Nanobody substitutions against a Bacillaceae PRD domain-containing protein

The target is a PRD domain-containing protein from Bacillaceae, and its sequence here may be a single domain. The site is almost entirely helical. The binder is a 122-residue nanobody, numbered sequentially rather than by an antibody scheme.

Target sequence: MKYENLLNQYKSLWQNRQLITDENTPEQVLKMTIQRELLDENAHPRVRKSLYEKFYQAIKRINESTLVAEDKEELISIHIFLMEQLRK

Starting binder: QVQLQESGGGLVQAGGSLRLSCAVSGSDFFVGDFGWYRQAPGKQREFVASIDIQGRTEYRDSVKGRFTISRDNAKNTVYLQMNSLKPEDTAVYYCNADILDLSRRLRRAEYWGQGTQVTVSS

Folding the sequences together gives this model.
């Protein structure tokens, strides 16, 4: 329920993204999709942007969006958490 | 409330195998890296293995080649397959995870399980 709302909010900002929705829960879909975006996995390996550039673009897009403040905070917190895990 | 629970410990003869599991339960959380640690009587807790959210692994040298860490993200569960067990592997094994708990105002914390005993007889 919370993850379904967050996933819908995320989808509203990242149009034209195909999601893996088969047997994955909304939570797993959200996590996998954000991780893929931060790693620039849809781009060819030779032209992938850095993790830090993708993170900046994601935070900026969320912050500049029309989402309510609580949804922005939650999405930003998730991005920060995943960024910290990925940069290790 | 988010909790970690280990299982799969027990008594085994040297050369045998065990598979440990650790499941994260609760509501509204994301799990990051998992780790396994162990503590033998009278010794400090020591690192055994870790697996990050990308599936990259690290091992203590003394277990490399014998132990395999893996994760099932759909179940929020980490596993430790322990083969070719030796008496010196006898310890209480603890799982650990980095968790973002969305129900606690999105707090990030390191969580620990209660431990499971592994005893390897000679």
């Amino acid at each position: 329920m919370k993850y379904e709302n967050l996933l819908n909010q995320y989808k509203s900002l990242w149009q034209n993204r195909q999601l893996i929705t088969d047997e994955n829960t909304p939570e797993q879909v959200l996590k996998m999709t954000i991780q893929r975006e931060l790693l620039d996995e849809n781009a060819h390996p030779r032209v992938r942007k850095s993790l830090y550039e993708k993170f900046y673009q994601a935070i900026k897009r969320i912050n500049e969006s029309t989402l309510v403040a609580e949804d922005k905070e939650e999405l930003i917190s998730i991005h920060i958490f995943l960024m910290e895990q990925l940069r290790k | 409330q988010v909790q970690l629970q280990e299982s799969g410990g027990g008594l085994v003869q040297a050369g045998g195998s065990l598979r440990l599991s650790c499941a994260v339960s609760g509501s509204d959380f994301f799990v990051g890296d998992f780790g396994w640690y162990r503590q033998a009587p009278g010794k400090q807790r020591e690192f055994v293995a870790s697996i990050d959210i990308q599936g990259r692994t690290e091992y203590r040298d003394s277990v490399k080649g014998r132990f395999t860490i893996s994760r099932d993200n759909a179940k929020n569960t980490v596993y430790l397959q322990m083969n070719s067990l030796k008496p010196e592997d006898t310890a209480v094994y603890y799982c650990n995870a980095d968790i973002l708990d969305l129900s606690r105002r999105l707090r990030r914390a390191e969580y620990w399980g209660q431990g499971t005993q592994v005893t390897v007889s000679s």

The site has a hydrophobic patch, including target Y3, L30, I78, F81 and L82, bordered by charged residues such as K2, K31, E73, E84 and K88. None of these binders has been made or tested, so all structures and binding effects are predictions. Each candidate alters the baseline, the best binder so far.

Candidate 1. L102Y replaces a CDR3 leucine that rests against target K2, Y3 and I78 and hydrogen-bonds to K2 through its backbone. The binder is predicted to hold the target more loosely than the baseline does. No reliable pose emerges, perhaps because the ring is too bulky for this spot.

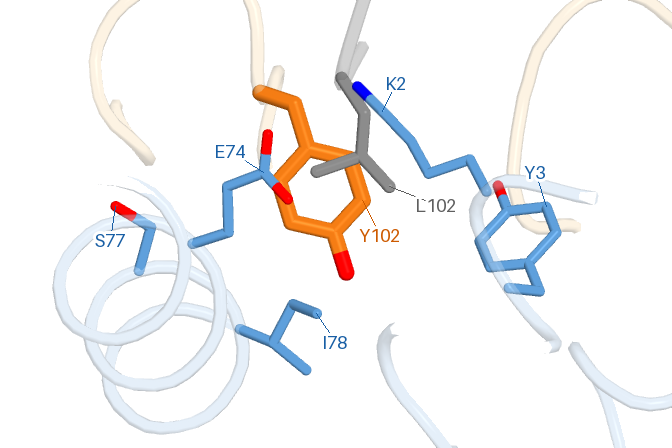
L102Y overlaid on the baseline pose near target K2, Y3 and I78, with the old side chain gray, the new one orange and target residues blue. Each close-up shows one of several predicted models, with close polar atoms joined by dashes; a bond that most other predictions lack is treated as absent in the text.

Candidate 2. Here I99L and L106I are examined in CDR3, where I99 grazes target F81 and L106 lies against E73 and S77. Predicted binding is essentially unaffected, and the baseline stays. L99 still grazes F81, while I106 makes no lasting contact, suggesting that the leucine contributes little.

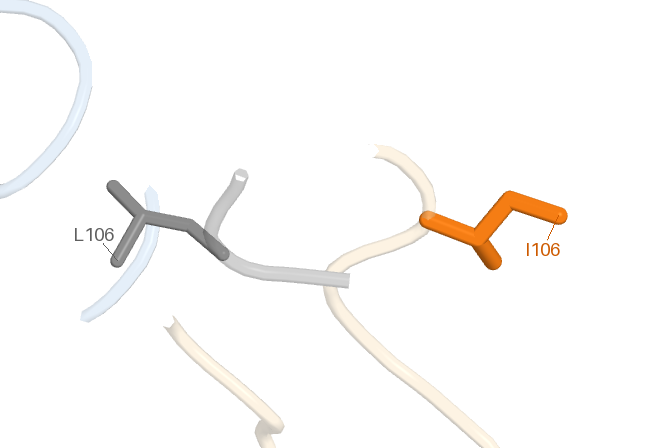
L106I, with the old binder overlaid on the new pose and no target residue near enough to draw.

Candidate 3. L106F puts a ring in place of that leucine beside target E73 and S77. The model suggests that affinity stays about where it was, so the substitution is not kept. F106 meets the same residues, and this polar edge probably offers little to a larger hydrophobic group.

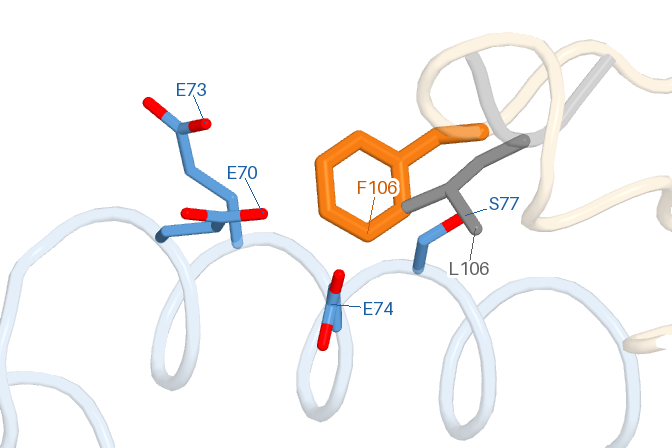
L106F beside target E70, E73, E74 and S77.

Candidate 4. I99L returns at the fringe of target F81, now with L106G, which removes the side chain facing E73 and S77. This variant is expected to bind about as well as the baseline, which stands. L99 behaves as before, G106 only brushes target E74, and binder R105 gains a salt bridge to E73 that may offset the lost packing.

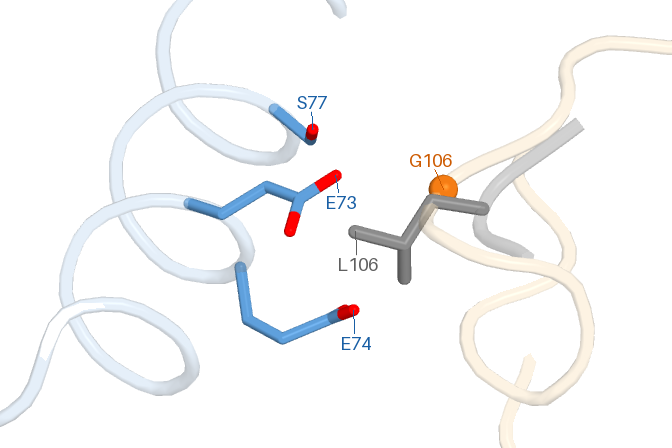
L106G beside target E73, E74 and S77.

Candidate 5. G32Y adds a large ring in CDR1, where glycine lightly contacts target F81 and Q85. The modelled complex appears less stable than the baseline. It has no dependable pose, possibly because the ring lacks room or the loop needs glycine's flexibility.

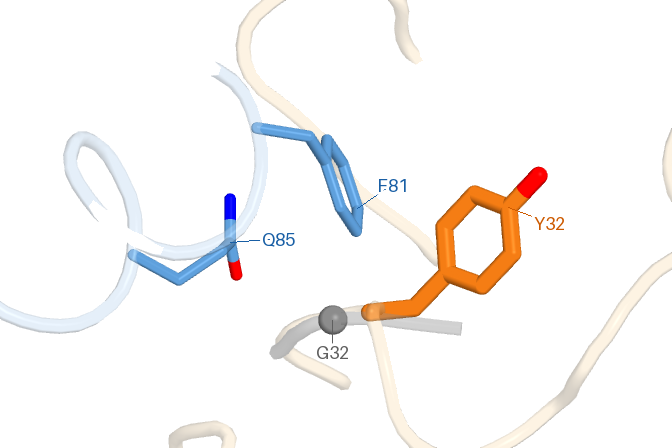
G32Y overlaid on the baseline pose near target F81 and Q85.

Candidate 6. F30P and V31T alter CDR1. F30 nestles among target Y3, E27, L30, K31, I78 and F81, and the V31 backbone hydrogen-bonds to K31. After these substitutions, the predicted hold is looser than the baseline's. The pose is uncertain. Losing the aromatic ring is a plausible cause, though the substitutions are not separated.

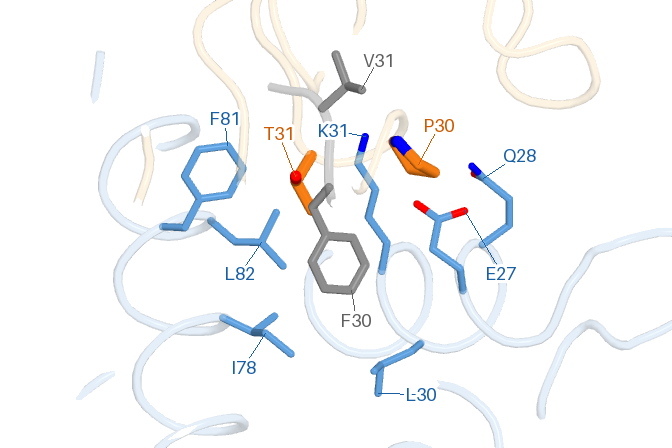
F30P and V31T overlaid on the baseline pose near target L30, K31, I78 and F81.

Candidate 7. Here F30W enlarges that ring, and D33E lengthens a CDR1 residue with a salt bridge to target K88 and a backbone hydrogen bond to Q85. Predicted binding is enhanced, and this becomes the baseline. W30 gives up target E27 and reaches L82, while E33 keeps the aspartate's contacts. The backbone bond to K31 passes from binder V31 to F29, L102 loses its bond to K2, and binder R71 no longer sits near the like charge of K31. Fuller coverage of the hydrophobic patch may help, but neither substitution can be credited alone.

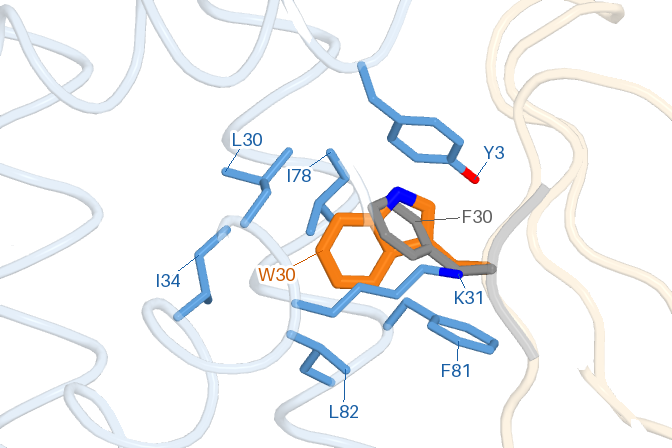
F30W among target Y3, L30, K31, I34, I78, F81 and L82.

Candidate 8. W30Q replaces the tryptophan on the hydrophobic patch, and I53H replaces a CDR2 isoleucine lying against target Q85 and L86. The model suggests far lower affinity than before. No convincing pose is found. Both substitutions make nonpolar contacts more polar, and either could be responsible.

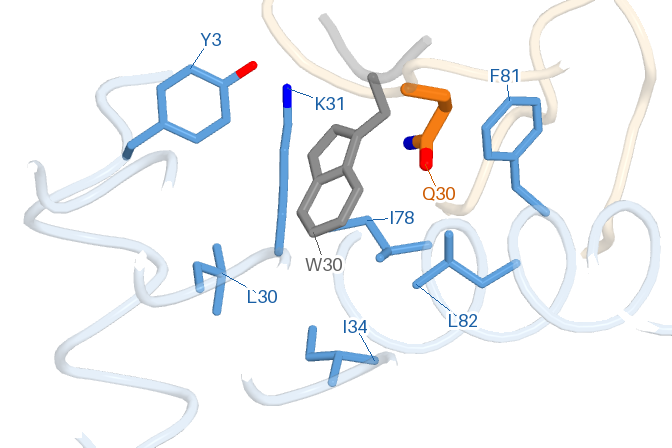
W30Q overlaid on the baseline pose near target L30, I78, F81 and L82.

Candidate 9. E33D shortens the acid paired with target K88, and I53V trims the side chain against Q85 and L86. This variant is predicted to bind far worse than the baseline. Its placement is unresolved. Aspartate reached K88 in the starting binder, which casts suspicion on the valine, although D33 may fit differently alongside W30.

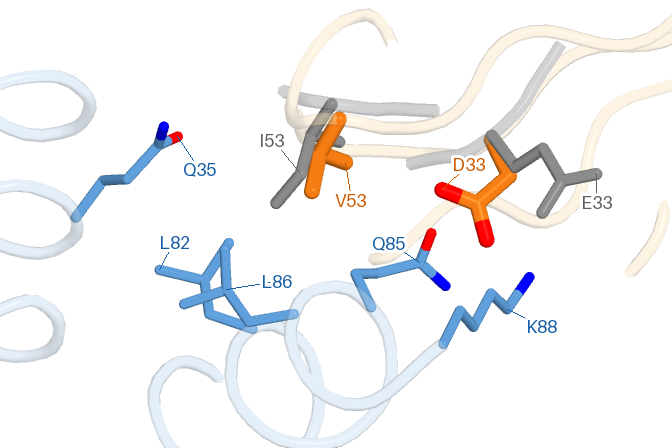
I53V and E33D overlaid on the baseline pose near target Q85, L86 and K88.

Candidate 10. Q54R introduces a positive charge in CDR2, where glutamine leans on target L86. The modelled complex appears as stable as the baseline, which is retained. R54 keeps the packing and adds a hydrogen bond to the L86 backbone, perhaps too exposed to water to count for much.

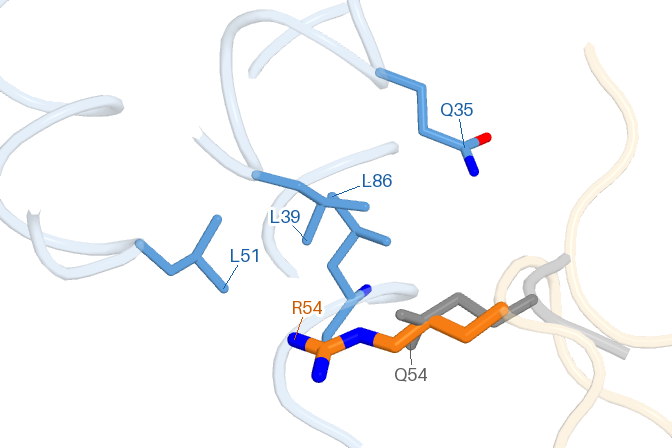
Q54R near target Q35, L39, L51 and L86.

Candidate 11. L106P replaces a CDR3 leucine that has no persistent target contact in the current baseline. The binder is predicted to hold on more tightly, and it becomes the baseline. P106 settles against target E73, E74 and S77, binder L100 reaches S77, and L102 regains its backbone bond to K2. Hydrogen bonds from binder R56 to the K88 backbone and from binder D98 to Q85 disappear. Since large and small residues at 106 changed little earlier, proline probably helps by restraining the loop.

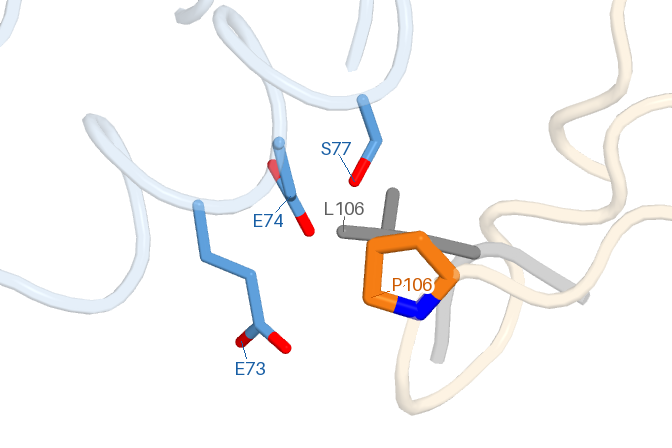
L106P beside target E73, E74 and S77.

Candidate 12. Here G32M and L100D are examined. G32 skims target F81 and Q85, while L100 in CDR3 covers S77, I78 and F81. Predicted binding is greatly diminished. No trustworthy pose remains. Burying an acid against hydrophobic residues is likely costly, and methionine may crowd position 32, as tyrosine may have.

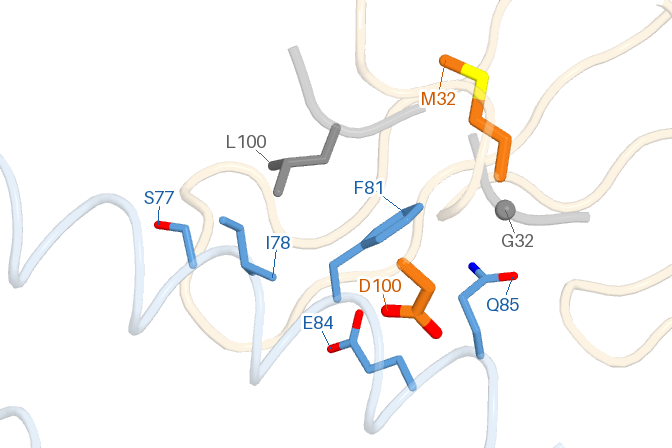
L100D and G32M overlaid on the baseline pose near target S77, I78, F81 and Q85.

Candidate 13. I53S puts a small polar residue in place of the isoleucine against target Q85 and L86. The model suggests lower affinity than before. S53 loses L86 and only brushes K31 and Q85. Binder W30 gains packing and a hydrogen bond with target E27, and L102 meets Y3, but these apparently cannot replace the isoleucine's nonpolar contact.

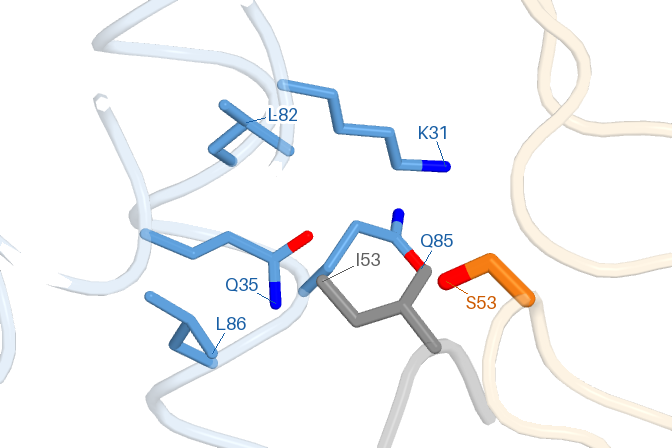
I53S near target K31, Q35, L82, Q85 and L86.

Candidate 14. D28Y exchanges the CDR1 aspartate resting on target K2 for an aromatic residue. This variant is expected to bind far worse than the baseline. It yields no reliable pose, and the ring may be too large beside the target's N-terminal end.

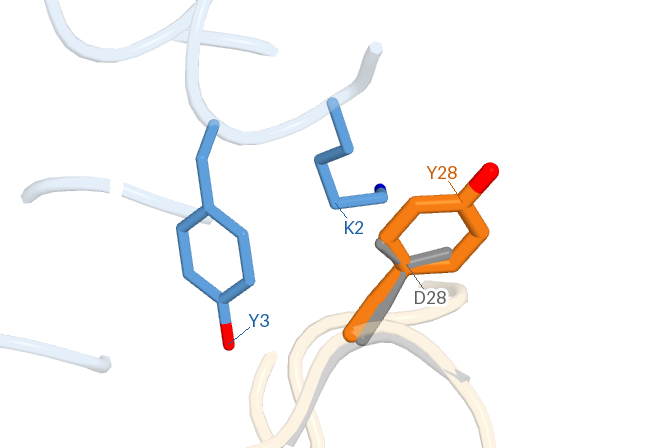
D28Y overlaid on the baseline pose near target K2 and Y3.

Candidate 15. W30V shrinks the residue on the hydrophobic patch, and R105N removes a CDR3 arginine that now forms a salt bridge with target E73. The modelled complex appears far less stable than the baseline. V30 keeps K31 and F81 but loses Y3, L30, I78 and L82. N105 has no stable partner, while binder R56 recovers its bond to the K88 backbone. Lost packing and lost charge pairing could both contribute.

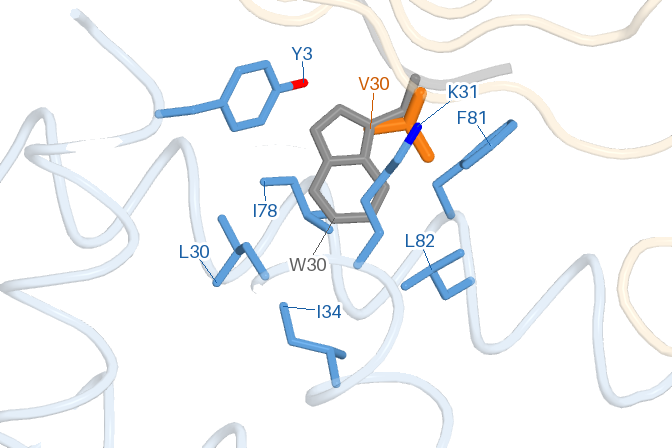
W30V among target Y3, L30, K31, I78, F81 and L82.

Candidate 16. D28A trims the aspartate on target K2, and Q54R again replaces the glutamine on L86. The binder is predicted to hold the target more tightly, and both substitutions enter the baseline. A28 and R54 keep those contacts, binder framework residue N76 gains a hydrogen bond to target E27, and W30 leaves Y3. Q54R alone was neutral on an earlier baseline, which points toward D28A without proving it. The contacts offer no clear explanation.

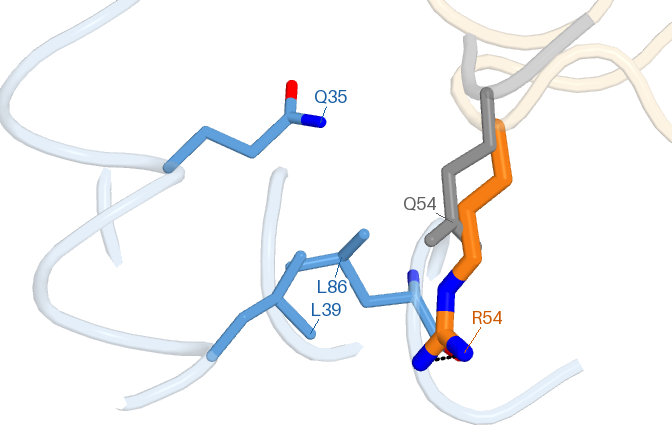
Q54R near target Q35, L39 and L86.

Candidate 17. Here S27T is examined, adding a methyl group to a CDR1 serine in glancing contact with target Y3. Predicted binding is sharply diminished. The pose is uncertain, and so light a contact does not explain the drop. Branching may disturb the loop's shape.

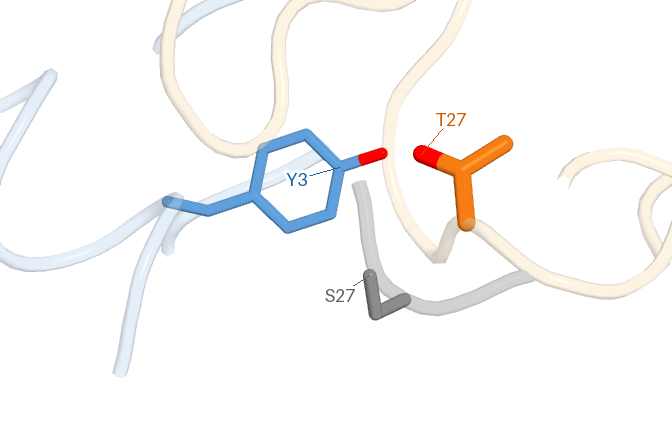
S27T overlaid on the baseline pose near target Y3.

Candidate 18. S27I replaces the same serine beside target Y3, and L100K replaces the leucine on S77, I78 and F81. The model suggests much lower affinity than before. No dependable pose appears. Either another branched residue at 27 or a charge on the hydrophobic patch could account for it.

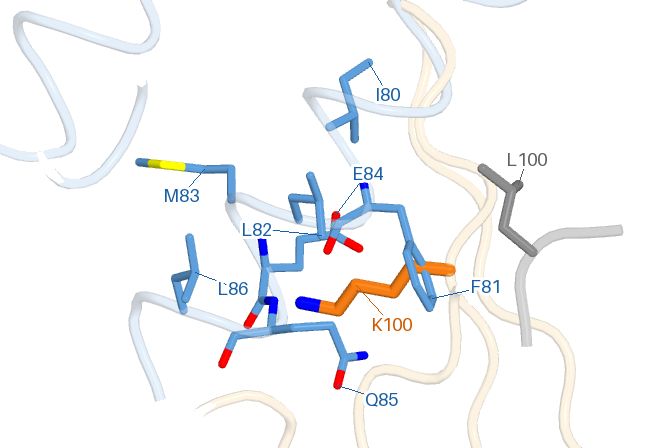
L100K overlaid on the baseline pose near target F81, L82, E84 and Q85.

The best design overall is candidate 16, carrying D28A, F30W, D33E, Q54R and L106P. Its modelled interface is confident, and it is predicted to bind far better than the starting binder.

Final binder: QVQLQESGGGLVQAGGSLRLSCAVSGSAFWVGEFGWYRQAPGKQREFVASIDIRGRTEYRDSVKGRFTISRDNAKNTVYLQMNSLKPEDTAVYYCNADILDLSRRPRRAEYWGQGTQVTVSS

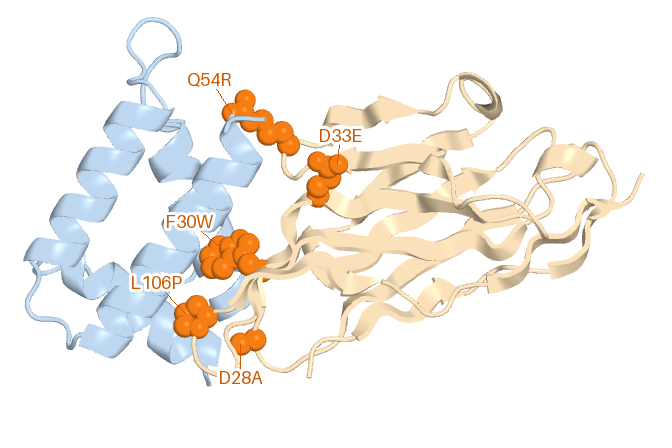
The final complex, with the target pale blue, the binder pale orange and side chains that differ from the start as orange spheres.

For this target, the predictions favor nonpolar coverage of the central patch: a large aromatic at binder 30 against target L30, I78, F81 and L82, leucines at 100 and 102 around target I78, and isoleucine at 53 against target Q85 and L86. Around the rim, the favored design pairs binder E33 and D98 with target K88, binder R105 with E73, and binder R108 with E84. Proline is preferred at binder 106, while 54 accepts glutamine or arginine.

The predictions also favor small residues in CDR1, with serine at 27, alanine at 28 and glycine at 32. They argue against tyrosine at 28, 32 or 102, branching at 27, and serine at 53. Smaller residues at 30 and charges at 100 also look best avoided, although those appear only alongside other substitutions.